# Substitutions in a nanobody against an Hpt domain-containing protein

The target is an Hpt domain-containing protein from Euryhalocaulis.

Target sequence: MDEDEARRSTEQAIALFRSRFIERCANDAEAVRAWRKGRLSDDQDIISRLHKLAGLAGTFGFPELGREAAGIEDALSDGDEVSDAAWDSFLTRVDDVVSGSEDPVQGNPGE

Starting nanobody, numbered sequentially along the chain: QVQLQESGGGLVQAGGSLRLSCAASGNSHSLYVIGWYRQAPGKEREFVAAIFIEDDTGYADSVKGRFTISRDNAKNTVYLQMNSLKPEDTAVYYCASGLLKYWGQGTQVTVSS

Predicted complex (target, then binder):
């Protein structure tokens, strides 16, 4: 087994994982926007998407996105209203992650 | 913190099968992205297989068609079913989470010719 092949295999796997995360972010944003416009009526689907995104975002180095997703998830689960500003901040951050305008954070800063 | 523990390794003849387990404990999203990697003596670690949320999977070309990754969320456990094993599959197998941030201790797989 070639050492260069092993190194490239690991790097390719990381790129695949990141690519699939980015694709999920785009799909979740599309679903949230459709739901907010009344085109989707399944509130539990949106809450589930936010829950999973919050958990995934930290793994891929996007703790702010994760925190915003979790905050909205909690509000919806409690039956609270979520302000337009909170939605706009969240969706803008998702768009920035998807476009590559926000870079992932390496490791925990407070270690 | 995430803790990972591999099990299921052992000695098997070529053509045989083994099932590896990766038990995860820690935060609730620790199984969202779990991968298997392997390292033969004197070689660098290489990717084997990964499973994502909602059972989206990926495999290294060298194992595609022979290995299957799966997950049991109730047990917080990811499995690697290894069929048609070859001597070149001999390695210590590790599971990893968090884009290679958290690793288990490894389980030895030895395939005799």

All structures and binding effects here are computed predictions, not measurements.

## I53Q and T57M

In the binder's CDR2, I53 lies against target K52 and L56, while the backbone of T57 hydrogen-bonds to target R20. With I53Q and T57M, the binder is predicted to bind more weakly than the running best, here the starting design. The mutant has no reliable placement on the target. Glutamine may suit the nonpolar contact poorly, but either substitution could be responsible.

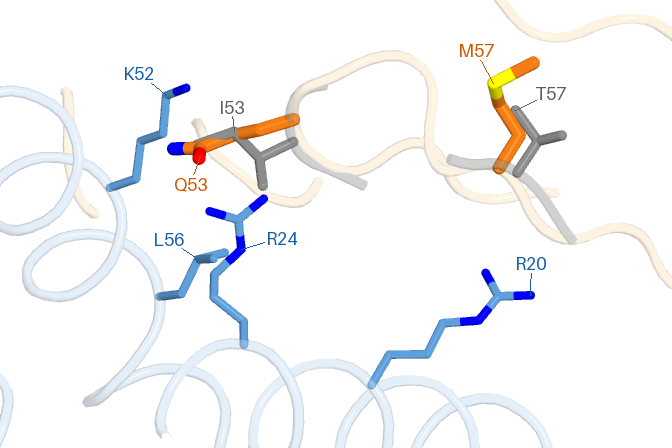
I53Q and T57M near target R20, R24, K52 and L56, with old side chains gray, new ones orange and target residues blue. Each close-up shows one of several predicted models, with close polar atoms joined by dashes; the text goes by what most predictions agree on, which may be fewer bonds.

## Y32K and L100I

Binder Y32, in CDR1, covers target K52, G55 and L56; binder L100, in CDR3, touches target I14. Predicted binding deteriorates after Y32K and L100I. The mutant's position is uncertain, though a lysine near target K52 could bring charge repulsion.

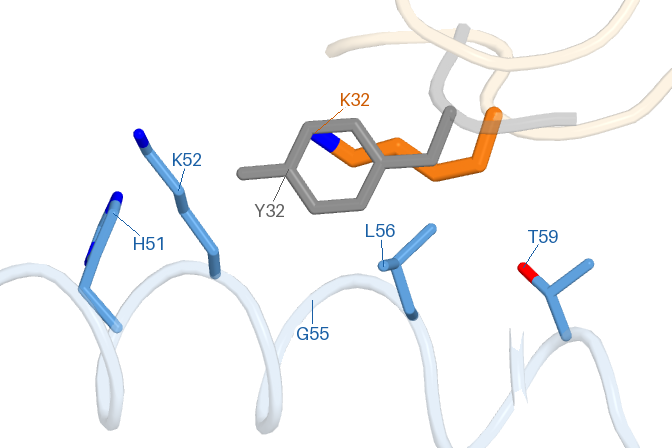
Y32K beside target H51, K52, G55, L56 and T59.

## G58I

Binder G58, in CDR2, only grazes target R20. The G58I variant is predicted to be far better able to bind the target, and it becomes the running best.

Isoleucine rests against target L16, F17 and R20. It probably buries hydrophobic surface that glycine, lacking a side chain, leaves uncovered. The gain comes even though binder T57 loses its backbone hydrogen bond to target R20.

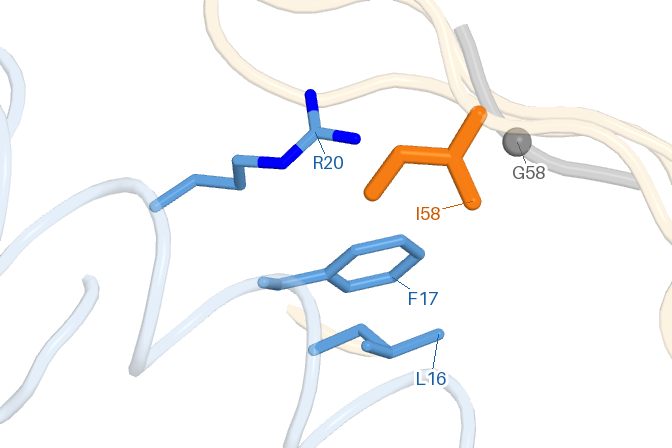
G58I with target L16, F17 and R20.

## I58T and L99V

Binder I58 now touches target L16, F17 and R20, while binder L99, in CDR3, reaches target I14, F17, T59 and F60. Think of I58T with L99V as a downgrade to predicted binding. Threonine keeps only target L16, and valine only target F60. Both side chains are smaller, so the likely cause is reduced hydrophobic coverage, notably of target F17.

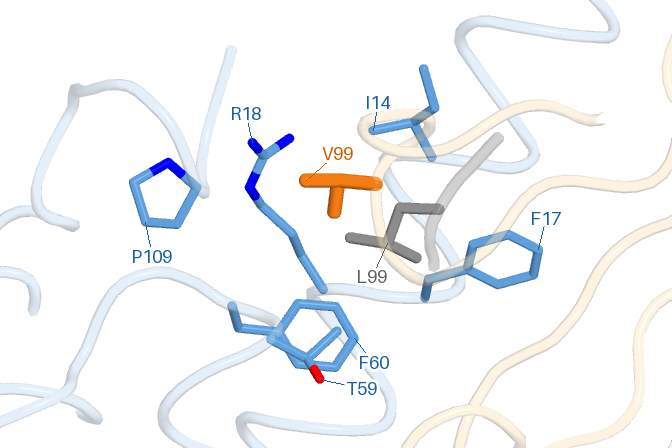
L99V with target I14, F17, R18, T59, F60 and P109.

## A50F and L99N

Binder A50, in CDR2, touches target F17, as does binder L99. If A50F and L99N go ahead, the running best is expected to be by far the better binder. No dependable pose emerges. Phenylalanine may overfill a space suited to alanine, and asparagine may be too polar for its surroundings.

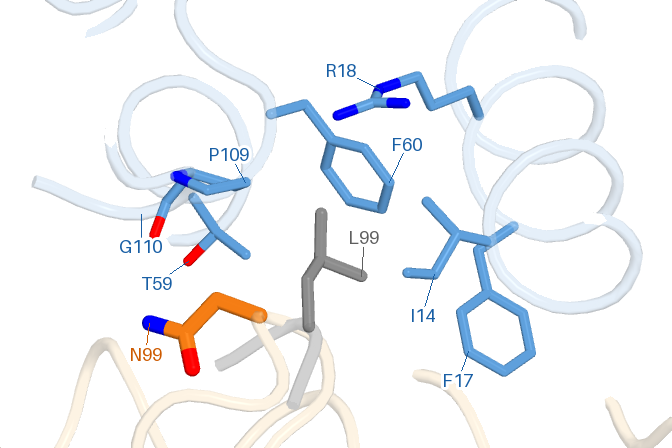
L99N overlaid on the earlier design's pose, near target I14, F17, R18, T59 and F60.

## I53L and D56G

Binder I53 contacts target K52 and L56, and binder D56, also in CDR2, forms a salt bridge with target R20. With I53L and D56G, the predicted interaction is essentially unaffected, and the running best stays.

Leucine makes no lasting contact, and glycine only brushes target R20. However, binder D55 gains a backbone hydrogen bond to target R20 and a salt bridge with target R24. This neighboring acid may compensate for the one removed.

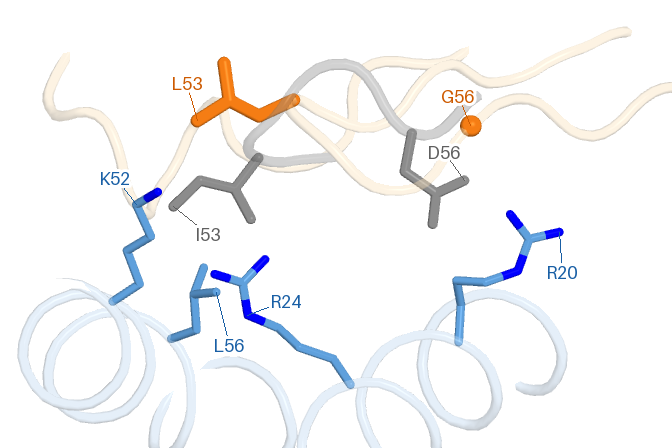
I53L and D56G near target R20, R24, K52 and L56.

## V33E and L99Y

Binder V33, in CDR1, sits against target F17 and F60, both also touched by binder L99. With V33E and L99Y, the binder is predicted to bind far more weakly than the running best. Its placement is unresolved. Burying a carboxylate against aromatic rings is generally costly, and tyrosine may be too bulky.

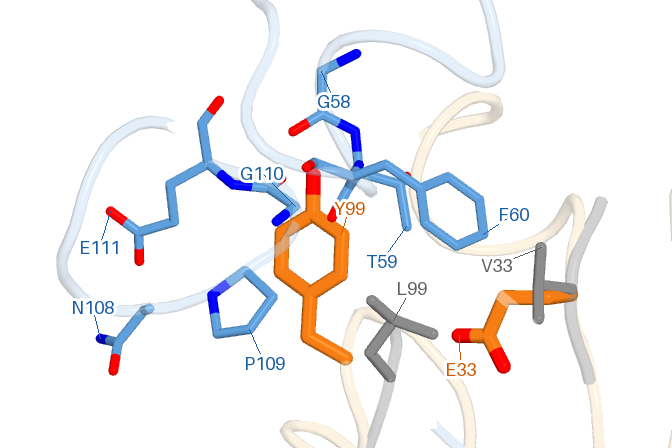
L99Y and V33E overlaid on the earlier design's pose, near target T59, F60 and N108 to E111.

## T57D and K101V

Binder T57 now scarcely reaches target R20, while binder K101, in CDR3, forms a salt bridge with the target's terminal E111. Predicted binding deteriorates sharply after T57D and K101V. Neither new residue holds a contact, and the salt bridge between binder E54 and target R24 also disappears. Lost charge pairing may contribute, despite a new bridge between binder E44 and target R8.

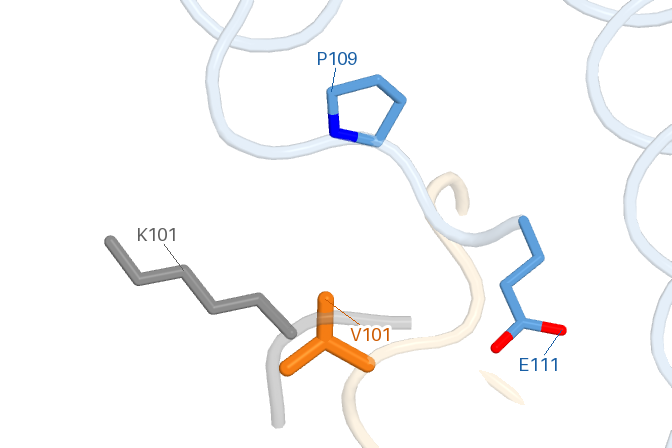
K101V with target P109 and E111.

## F52I and E54D

In the binder's CDR2, F52 lies against target F17 and R20, and E54 forms salt bridges with target R24 and K52. The F52I/E54D variant is thought to be better able to bind the target, by prediction, and both substitutions are carried forward.

Isoleucine contacts target F17 and L56, while aspartate has no steady partner. Binder T57 regains its backbone hydrogen bond to target R20, and binder L100 reaches target T10. Binder E44 also eases off target E3, a like charge. These adjustments may outweigh the lost salt bridges, but neither substitution can be credited alone.

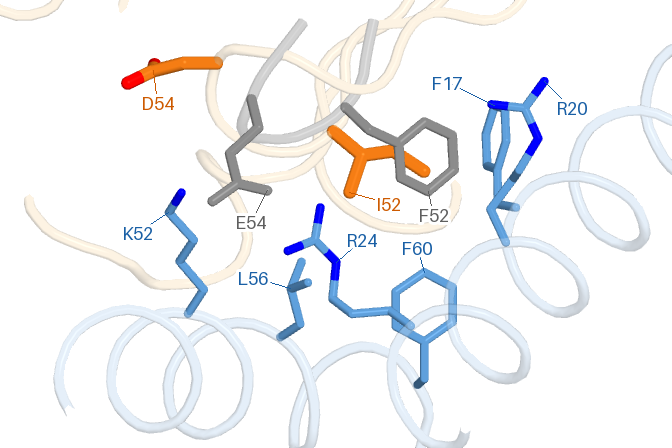
F52I and E54D with target F17, R20, R24, K52, L56 and F60.

## D56S and L99M

Binder D56 pairs with target R20, and binder L99 touches target F17, T59 and F60. Think of D56S with L99M as a large downgrade to predicted binding. The mutant cannot be positioned with confidence. Because D56 was replaced earlier without an overall penalty, suspicion leans toward the flexible methionine, although serine is not cleared.

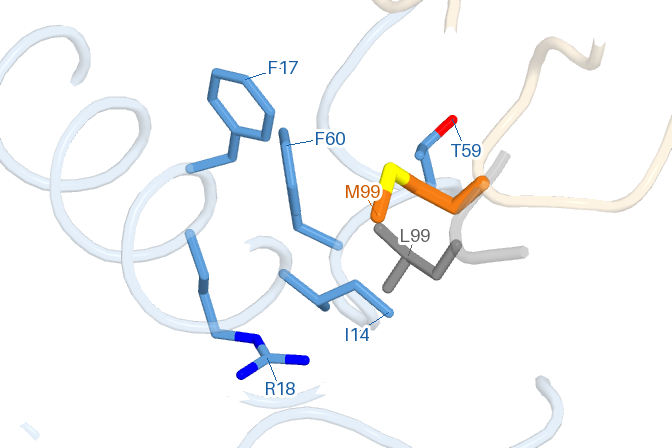
L99M with target I14, F17, R18, T59 and F60.

## S28T and H29Y

In the binder's CDR1, S28 has no regular contact and H29 touches target G55. If S28T and H29Y go ahead, the running best is expected to be roughly matched as a binder, so neither is kept. Threonine also stays clear, and tyrosine still touches target G55. One ring apparently serves as well as the other.

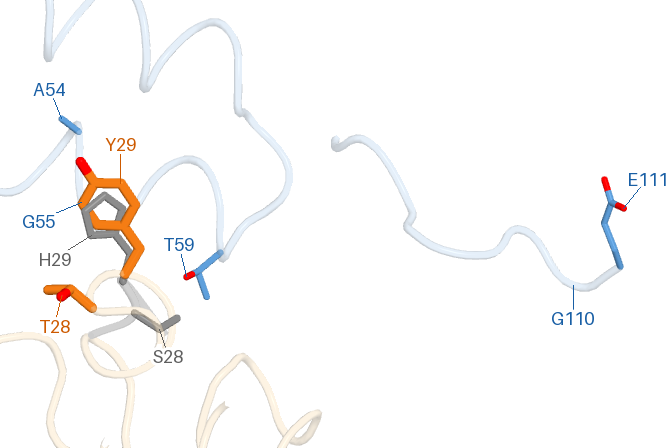
H29Y and S28T near target A54, G55, T59, G110 and E111.

## I34V and I52F

Binder I34, in CDR1, makes no steady contact, while binder I52 touches target F17 and L56. With I34V and I52F, the predicted interaction benefits, and this mutant becomes the running best.

The restored phenylalanine meets target F17, R20 and F60, plausibly fitting well among the aromatic rings. Valine stays off the target, so any effect is probably indirect. Position 52 has now changed in both directions within favorable pairs, which leaves its own contribution unsettled.

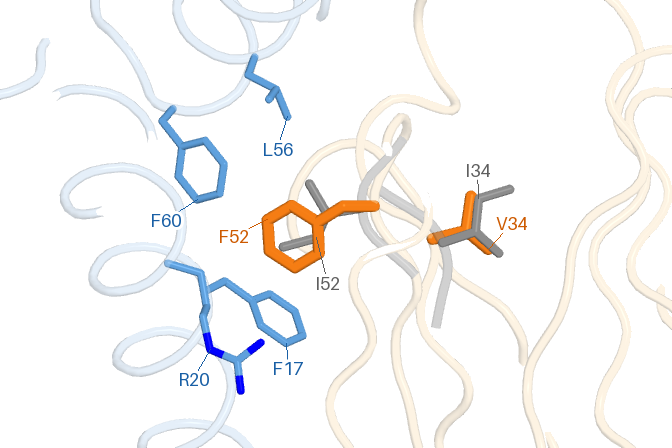
I52F and I34V near target F17, R20, L56 and F60.

## Y32N

Binder Y32 lies over target G55 and L56. With Y32N alone, the binder is predicted to bind far more weakly than the running best.

Asparagine hydrogen-bonds to target T59 and the backbone of target G55, but the pose shifts. Binder F47 leaves target A13, and binder E44 approaches the like-charged target E5. Glycine leaves a flat patch on a helix, and a broad ring covering it probably seats the binder better than these hydrogen bonds do.

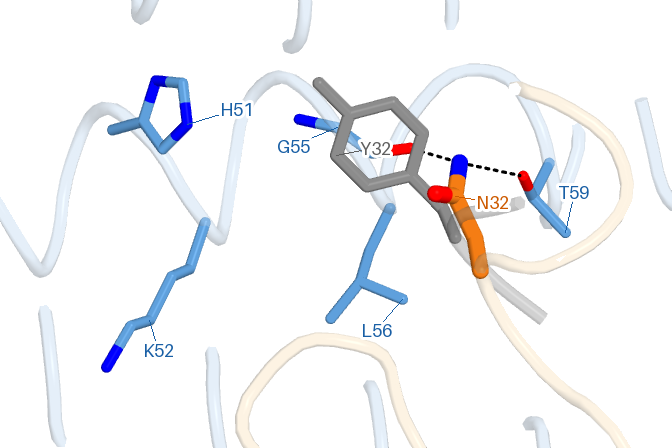
Y32N with target H51, K52, G55, L56 and T59.

## Y32N and L100G

Binder Y32 covers target G55 and L56, and binder L100 rests on target T10 and I14. Predicted binding deteriorates after Y32N and L100G. Asparagine makes the same hydrogen bonds in a shifted pose, and glycine only skims target T10. The loss is milder than with Y32N alone, which the contacts do not clearly explain.

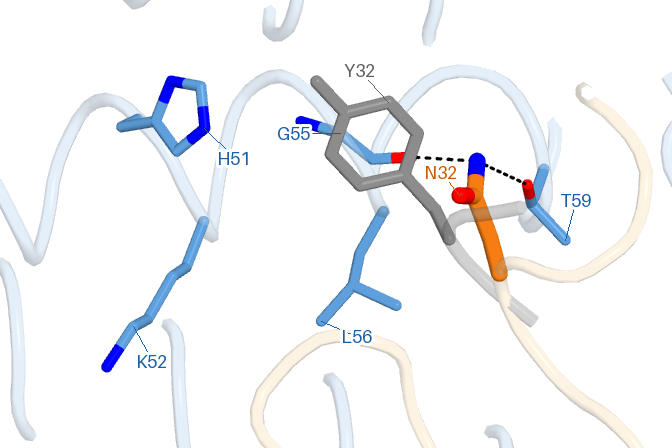
Y32N beside target H51, K52, G55, L56 and T59.

## T57P and L100G

The backbone of binder T57 hydrogen-bonds to target R20, while binder L100 touches target T10 and I14. The T57P/L100G variant is predicted to be much less able to bind the target. The hydrogen bond is gone and glycine has no steady contact; binder V33 also leaves target F17, and binder I53 leaves target L56. Proline may distort CDR2, especially since L100G did not deepen the previous loss.

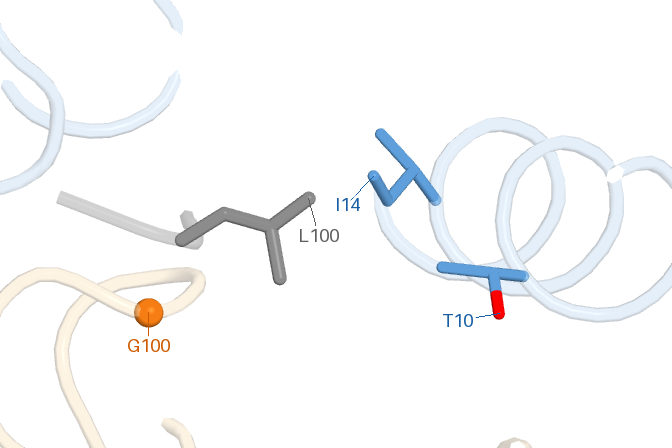
L100G with target T10 and I14.

## H29S and Y32N

Binder H29 no longer holds a contact in the running best, whereas binder Y32 lies on target G55 and L56. Think of H29S with Y32N as a large downgrade to predicted binding. Serine stays clear, asparagine bonds to the backbone of target G55, and the pose shifts again. Losing the tyrosine is probably explanation enough.

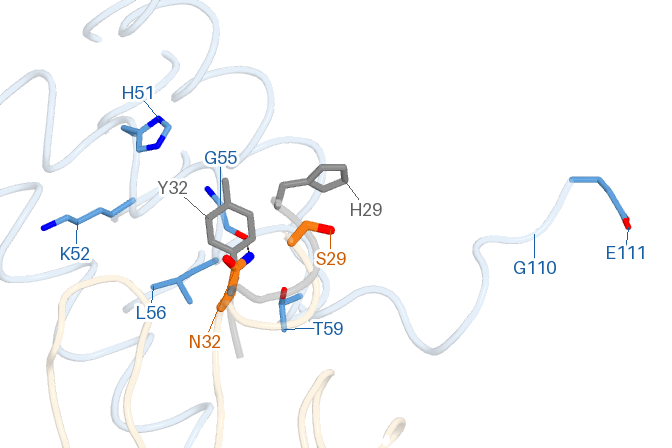
Y32N and H29S near target H51, K52, G55, L56 and T59.

## G98A and L100M

In the binder's CDR3, G98 grazes target T59, and L100 contacts target T10 and I14. If G98A and L100M go ahead, the running best is expected to remain much the stronger binder. Methionine keeps leucine's partners and alanine brushes target I14 and T59, yet the pose shifts and binder I53 loses target L56. The loop may need glycine's small size or backbone freedom, though this pair cannot establish that.

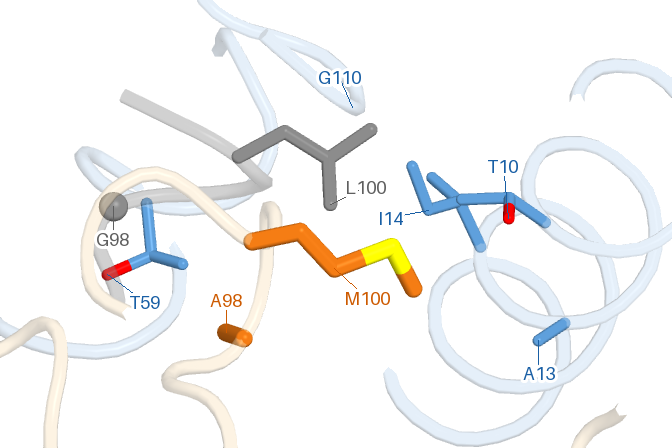
L100M and G98A with target T10, A13, I14, T59 and G110.

## The final design

The best design overall carries I34V, E54D and G58I, with F52 restored. It is predicted to bind far better than the starting nanobody, and its modelled interface is moderately confident.

Final sequence: QVQLQESGGGLVQAGGSLRLSCAASGNSHSLYVVGWYRQAPGKEREFVAAIFIDDDTIYADSVKGRFTISRDNAKNTVYLQMNSLKPEDTAVYYCASGLLKYWGQGTQVTVSS

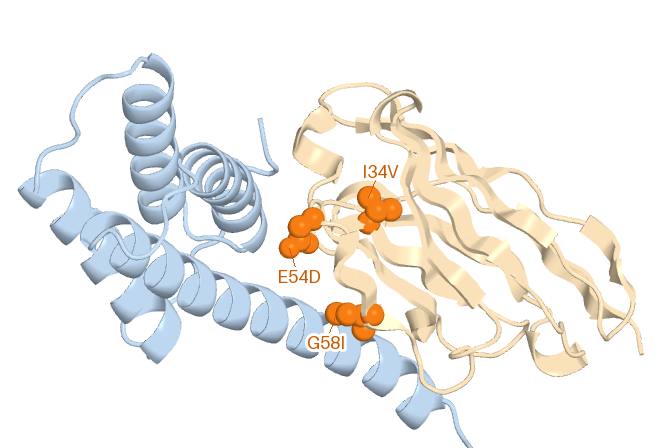
The final complex, with the target pale blue, the binder pale orange and side chains that differ from the start as orange spheres.

## What this target wants from a binder

The predictions favor hydrophobic coverage of the helical surface around target F17 and F60. The clearest evidence supports isoleucine at binder position 58, against target L16, F17 and R20, and tyrosine at binder position 32, over target G55 and L56.

Binder V33, F47, A50 and F52 surround target F17, while binder I53 meets target L56. Binder L99 covers target T59 and F60, and binder L100 covers target T10 and I14. Every mutant replacing L99 fares worse, though always alongside another substitution.

At the edge, the modelled interface pairs acidic binder D54 and D56 with target R24 and R20, but individual salt bridges there appear negotiable.

The predictions argue against trading the ring of binder Y32 for a small polar side chain, even one that adds hydrogen bonds. More tentatively, they disfavor charged or polar residues against the target's aromatic patch, extra bulk at binder positions 50 and 98, and proline at binder position 57.